# Editing a minibinder against an Enterobacter helix-turn-helix protein

The target is a helix-turn-helix domain-containing protein from Enterobacter.

Target sequence: MCIKFTLLKDRETVIKSLTHWIDSNLYRPITVLDVARKSGYSLAYIQRNFRQECGISIGLYIRSRKLEKAAHMLRHTQLSVSDIFTMLGYEEPSTFSDLPPRLDTTLS

Starting binder: MSELERSRAIFERNVRAFRELYRAVRRRGRESGAEAEAERLVRALEEIFEEQREEFEELFRELEEEEAAQ

The predicted pose of the binder on its target:
């Protein structure tokens, strides 16, 4: 009984830590595999638990947060569309749907 | 807030973010004389939105089934 409650709290704490890490790394082309690696758990385990705690999958969370950040930057800065998307780890905008962000490439 | 309510709220935020993004991209395209490039980018973003919308709809169905079973 107590062990199960402790594991549930530890799981919630792990997921919160992962969302903080994701939010702090939106400027990189992070992947679901990167998040799983950061967590120290299997992909299947962390994906399921992340969905239960956050309400969406890890991949959907990353994409949603990056788009929200891009919209914010376009409203509040004079940066070009190309610069904003590059800073968020996307590849060239004109081929966006056909050429997804490279998993191992850091835009610098 | 239930898991379904949280998931729907996140989807609504995403819809608004996409709309703002389309608007901003088009504005910047007009300002820089790159309207054709801006429209190409908007179409790419629409494809991403459609993929995300489908994923959200699947999630909503699963969560509705889980709540009905409780």
């Amino acid at each position: 009984m107590c062990i199960k409650f402790t594991l549930l709290k530890d799981r919630e704490t792990v997921i919160k830590s992962l969302t903080h890490w994701i939010d702090s790394n939106l400027y990189r082309p992070i992947t679901v595999l990167d998040v799983a690696r950061k967590s120290g758990y299997s992909l299947a385990y962390i994906q399921r638990n992340f969905r239960q705690e956050c309400g969406i999958s890890i991949g959907l969370y990353i994409r949603s947060r990056k788009l929200e950040k891009a919209a914010h930057m376009l409203r509040h800065t004079q940066l070009s569309v190309s610069d904003i998307f590059t800073m968020l780890g996307y590849e060239e905008p004109s081929t966006f749907s056909d050429l997804p962000p490279r998993l191992d490439t850091t835009l610098s | 807030m239930s898991e379904l309510e949280r998931s729907r709220a996140i989807f609504e935020r995403n819809v608004r973010a996409f709309r703002e993004l389309y608007r901003a991209v088009r504005r910047r395209g007009r300002e820089s004389g790159a309207e054709a490039e801006a429209e190409r980018l908007v179409r790419a973003l629409e494809e991403i939105f459609e993929e995300q919308r489908e994923e959200f709809e699947e999630l909503f169905r699963e969560l509705e089934e889980e709540e009905a079973a409780q």

All structures, and the effects of every edit, are inferred from computed predictions rather than measured.

## Round 1: F18Y

Relative to the starting design, the first incumbent, F18Y gives a binder predicted to be about equivalent. Either ring rests against target Leu67 from the binder's first helix, and the added hydroxyl finds no partner. Phe18 stays.

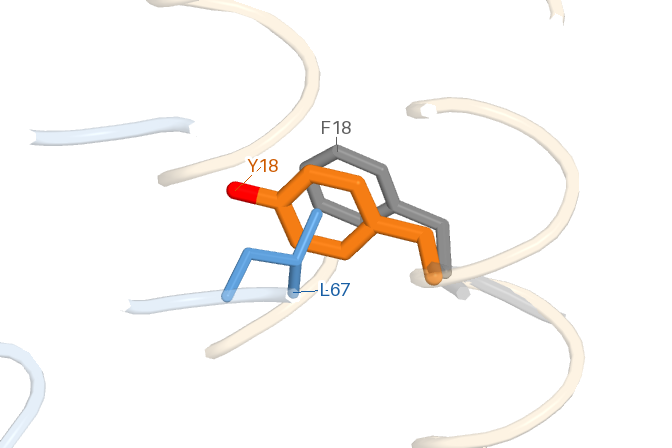
F18Y beside target Leu67, with the old side chain gray, the new one orange and target residues blue. The close-ups each come from a single predicted structure, whose polar contacts are dashed; a bond that most other predictions lack is treated as absent in the text.

## Round 2: E62R

When E62R is applied, binding should remain much the same. Glu62, in the binder's second helix, only grazes target Arg51, and arginine makes no steady contact, which may explain why reversing the charge matters little. The edit is dropped.

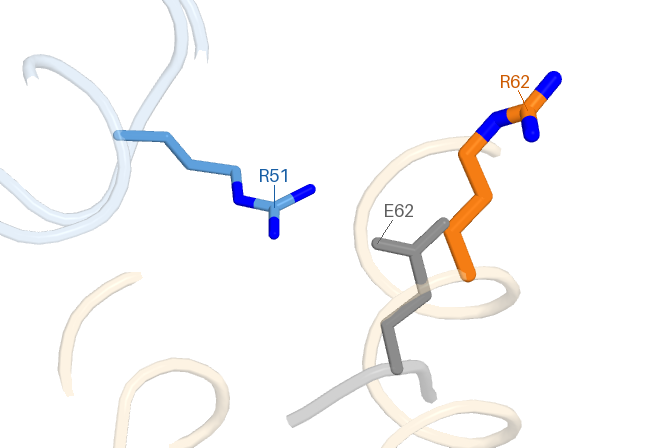
E62R near target Arg51.

## Round 3: F56Y

For the F56Y variant, predicted binding strength holds roughly steady. Tyrosine preserves the second helix's aromatic packing against target Ile56 and Leu60, so the hydroxyl seems tolerated without being useful. The incumbent stands.

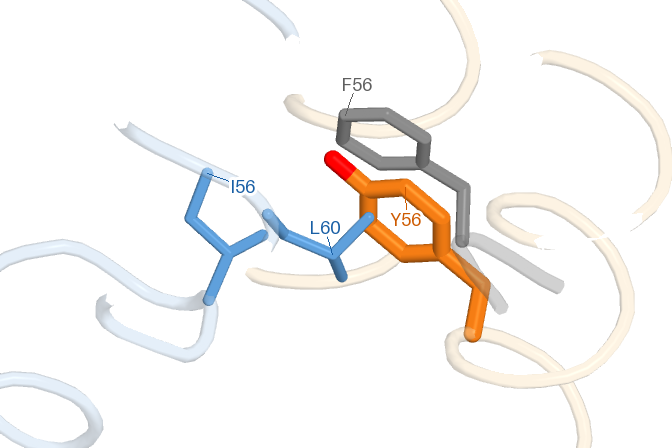
F56Y with target Ile56 and Leu60.

## Round 4: N14H

All told, the N14H variant is expected to bind about as well as the incumbent. Histidine keeps the first helix's hydrogen bond to target Ser64 and adds packing there, while contacts with target Glu68 and Arg75 lapse elsewhere. The binder keeps Asn14.

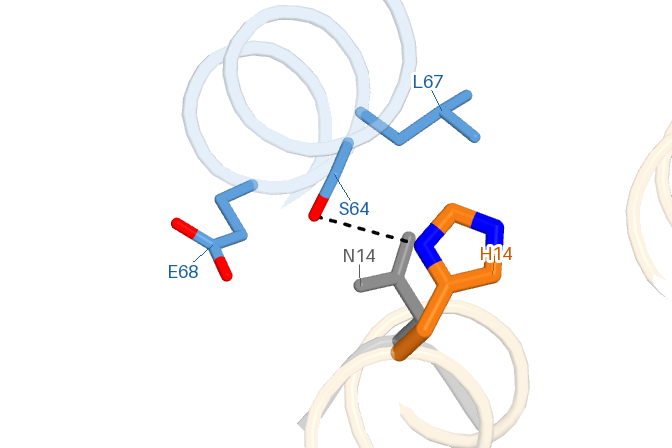
N14H with target Ser64, Leu67 and Glu68.

## Round 5: A44R

Relative to the incumbent, A44R makes a better predicted binder. Alanine in the second helix lies against target Phe96, whereas the long, positive arginine reaches target Asp98 to form a salt bridge. Binder Leu41 picks up the contact with Phe96, so the gain plausibly comes from pairing charges while keeping that ring covered. This variant becomes the incumbent.

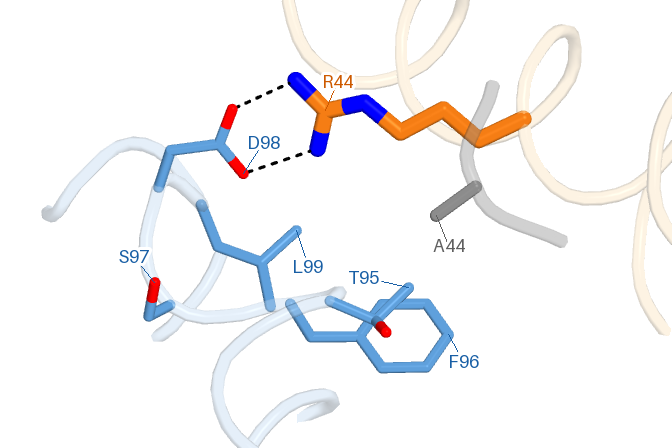
A44R with target residues Thr95 through Leu99.

## Round 6: L59Y

When L59Y is applied, binding is expected to weaken. Leucine in the second helix touches target Arg51 and Ile56. Tyrosine retains both, adds target Gly55 and hydrogen-bonds to Arg51, so the contacts do not explain the loss. The edit is set aside.

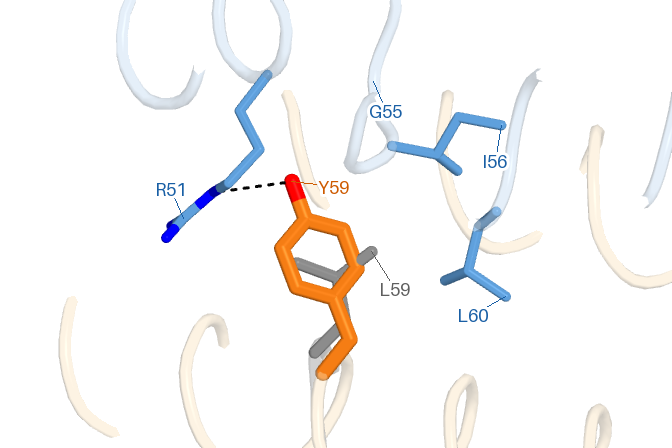
L59Y with target Arg51, Gly55, Ile56 and Leu60.

## Round 7: L41V

For the L41V variant, computed affinity changes little. The shorter side chain in the second helix holds on to target Phe96 and trades target Leu99 for Val81, apparently an even exchange of hydrophobic partners. Leu41 remains in the binder.

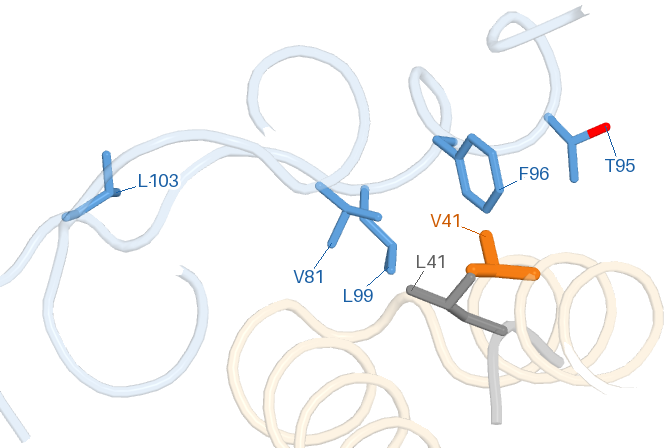
L41V with target Val81, Phe96 and Leu99.

## Round 8: R6Y

Overall, the R6Y variant is predicted to bind more weakly. Arginine in the first helix donates a hydrogen bond to the backbone of target Gln52, while tyrosine lies along target Glu53, Cys54 and Gly55. That packing seems a poor substitute for the polar bond, and the binder retains Arg6.

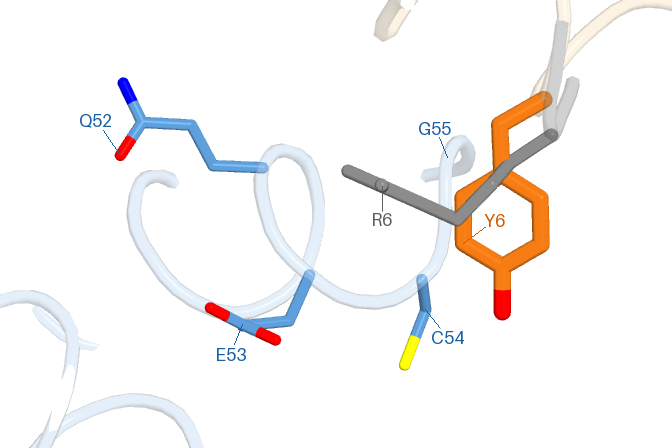
R6Y with target residues Gln52 through Gly55.

## Round 9: F56L

Compared with the incumbent, F56L makes a far poorer predicted binder. Leucine still meets target Leu60 but loses target Ile56. The binder shifts, and its Leu41 leaves target Phe96 and Leu99 for Phe85. Since tyrosine is tolerated here, an aromatic ring's breadth probably matters for spanning Ile56 and Leu60. The edit is discarded.

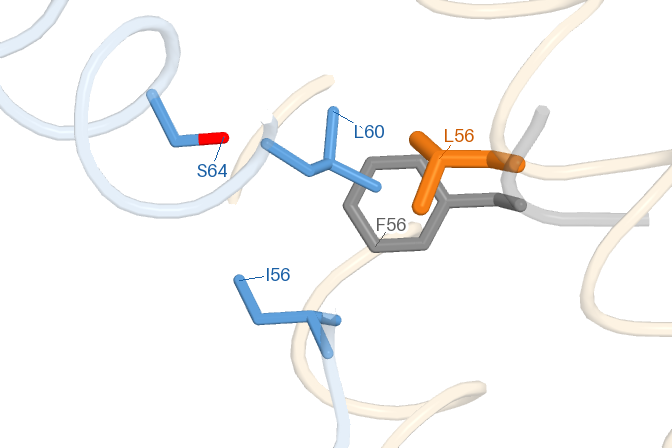
F56L with target Ile56, Leu60 and Ser64.

## Round 10: F18D

With F18D applied, modelled binding weakens. Packing against target Leu67 gives way to a salt bridge with target Arg63, but the binder moves, its Glu20 losing target Arg75 and its Leu41 losing target Phe96 and Leu99. A charge beside a hydrophobic patch may favor a less suitable pose. The incumbent is unchanged.

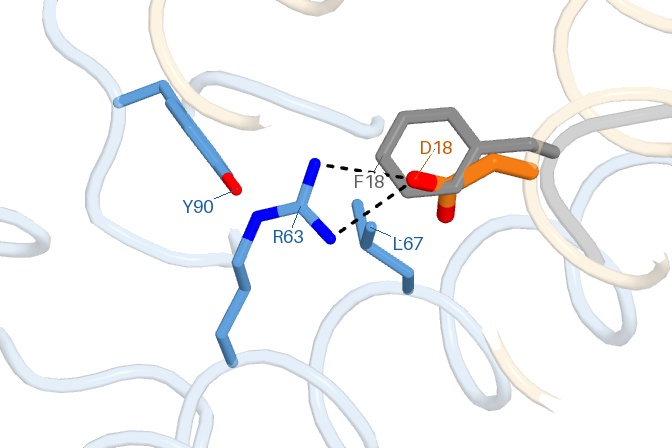
F18D with target Arg63, Leu67 and Tyr90.

## Round 11: E55I

For the E55I variant, predicted binding strength falls. Glutamate in the second helix both leans on target Leu60 and pairs with target Arg63. Isoleucine can only do the former, making the lost salt bridge the likely cause. Glu55 stays in the binder.

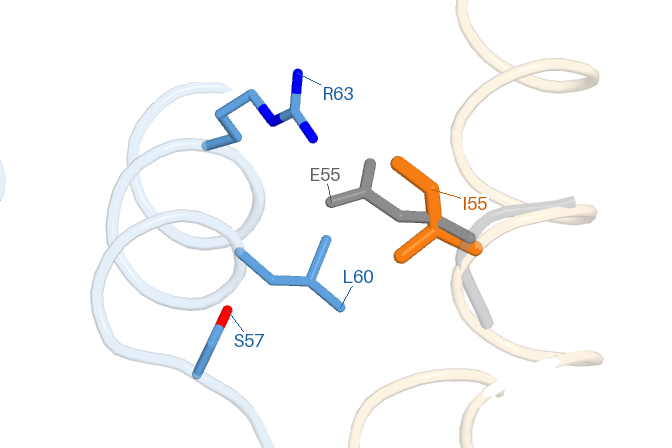
E55I with target Ser57, Leu60 and Arg63.

## Round 12: L59V

All told, the L59V variant is computed to bind much like the incumbent. Valine gives up target Arg51 and Ile56 and merely brushes Gly55, though new packing elsewhere, including binder Gln52 on target Leu60, may compensate. This position seems to accept shrinking better than enlargement. The edit is not kept.

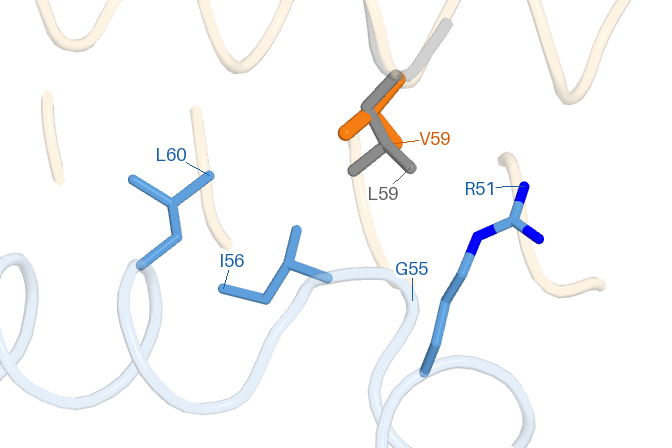
L59V with target Arg51, Gly55, Ile56 and Leu60.

## Round 13: F18Y

Relative to an incumbent now carrying A44R, F18Y again yields a roughly equivalent predicted binder. The ring still contacts target Leu67, and binder Asn14 gains packing on target Ser64 to no evident benefit. Phenylalanine is retained.

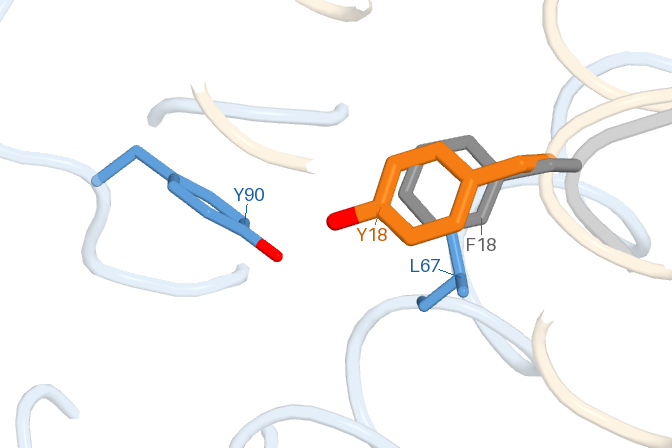
F18Y with target Leu67 and Tyr90.

## Round 14: I48L

When I48L is applied, predicted binding persists nearly unchanged. Isoleucine in the second helix only skims target Tyr90 and Phe96, and leucine skims Tyr90 alone. With such light contact, branching probably matters little. The incumbent continues.

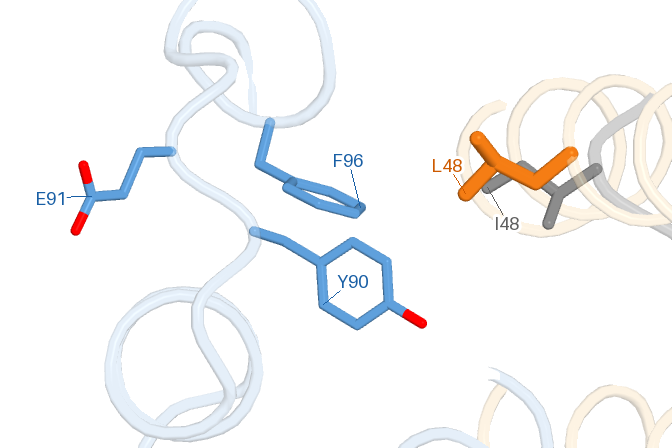
I48L with target Tyr90, Glu91 and Phe96.

## Round 15: E20D

For the E20D variant, expected affinity stays about level. Shortening this first-helix acid reduces its salt bridge with target Arg75 to a glancing contact, suggesting that the pair contributes little. The binder keeps Glu20.

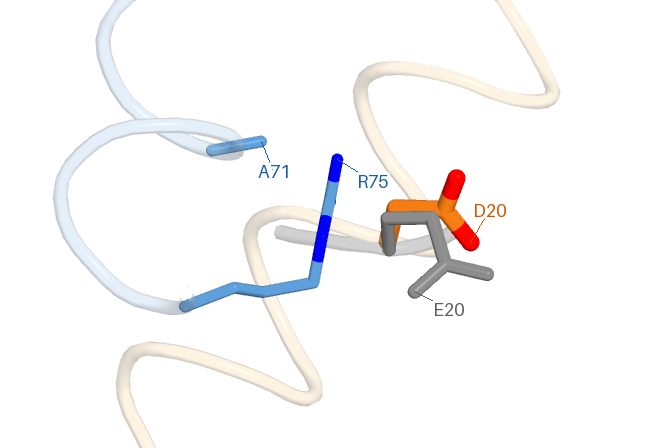
E20D with target Ala71 and Arg75.

## Round 16: L21A

Overall, the L21A variant is predicted to bind far more strongly. Leucine in the first helix presses on target Ala70, Ala71 and Phe85, whereas alanine touches only Ala71. Binder Val25 now reaches target Leu74 and Val81, and binder Leu41 reaches Phe85.

Leucine may have acted as a wedge, holding these hydrophobic surfaces apart. The gain comes even though binder Asn14 loses its hydrogen bond to target Ser64 and binder Phe18 leaves target Leu67. This variant becomes the incumbent.

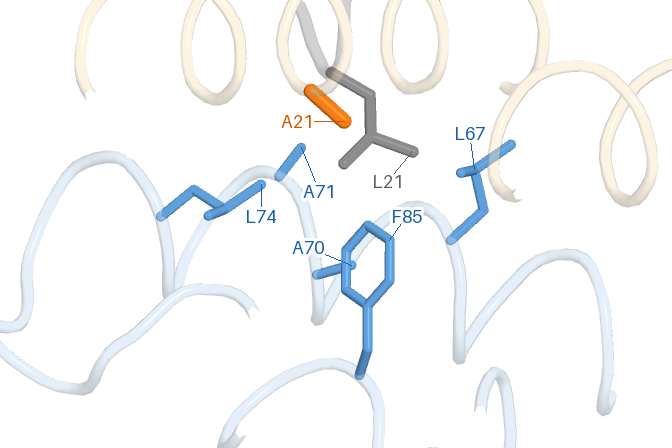
L21A with target Ala70, Ala71, Leu74 and Phe85.

## Round 17: S7A

Against the incumbent, S7A makes a poorer predicted binder. Serine in the first helix hardly meets target Gly55 and Ile56, while alanine settles onto Gly55. The pose changes and binder Leu41 loses target Phe85. The hydroxyl may help position the binder beside this loop, though its faint contacts leave that uncertain. Serine is kept.

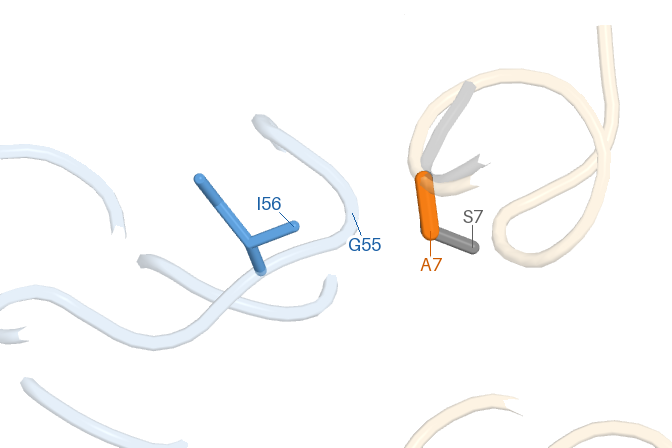
S7A with target Gly55 and Ile56, the old binder laid onto the new pose.

## Round 18: A21I

When A21I is applied, binding is expected to weaken. Isoleucine adds target Leu67, Leu74 and Phe85 to alanine's contact with Ala71, but binder Val25 loses Leu74 and binder Leu41 loses Phe85. As with leucine, bulk here appears to come at the expense of neighboring packing. The binder retains Ala21.

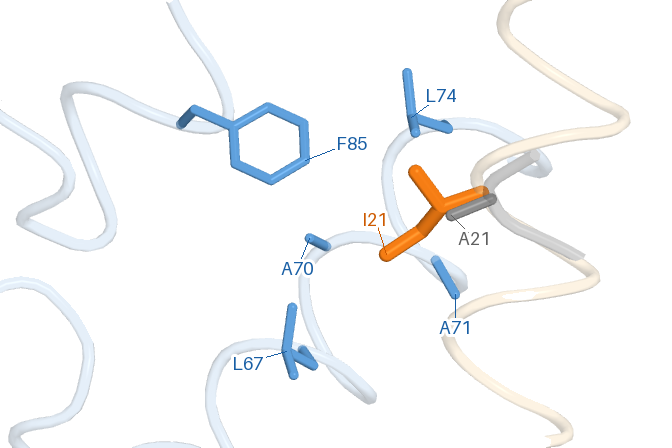
A21I with target Leu67, Ala71, Leu74 and Phe85, the old binder laid onto the new pose.

## The final design: A44R+L21A

The best design carries A44R+L21A. It is predicted to bind far better than the start, with a confidently modelled interface.

Final sequence: MSELERSRAIFERNVRAFREAYRAVRRRGRESGAEAEAERLVRRLEEIFEEQREEFEELFRELEEEEAAQ

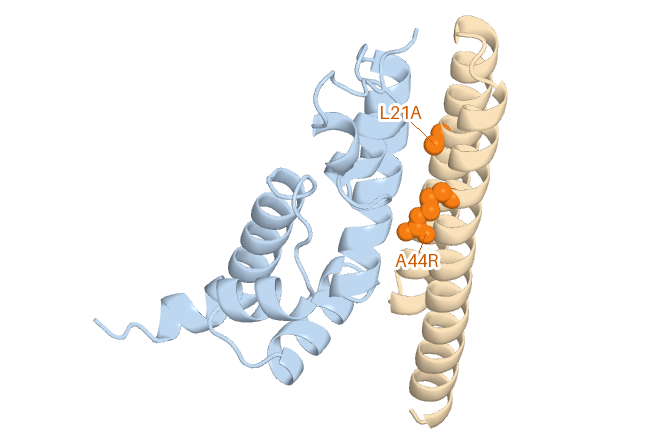
The final complex, with the target pale blue, the binder pale orange and the changed side chains, Ala21 and Arg44, as orange spheres.

## What this target wants from a binder

The predictions favor a small side chain at binder position 21, opposite target Ala71, apparently letting binder Val25 and Leu41 close on the hydrophobic patch of target Leu74, Val81 and Phe85. Binder position 56 instead calls for an aromatic ring across target Ile56 and Leu60.

Around this packing, they favor glutamate at binder position 55 for target Arg63, arginine at 6 for the backbone of target Gln52, and serine over alanine at 7. Arginine is also preferred at 44, although its target partner varies: Asp98 at first, the backbone of Tyr90 in the final model. Binder positions 14, 20, 41, 48 and 62 tolerate the substitutions tried.

The changes to avoid in the binder are bulk at 21, loss of the ring at 56, aspartate at 18, isoleucine at 55 and tyrosine at 6 or 59. Extra contacts from one side chain are an unreliable guide to predicted affinity, which seems to depend more on how both helices sit against the target.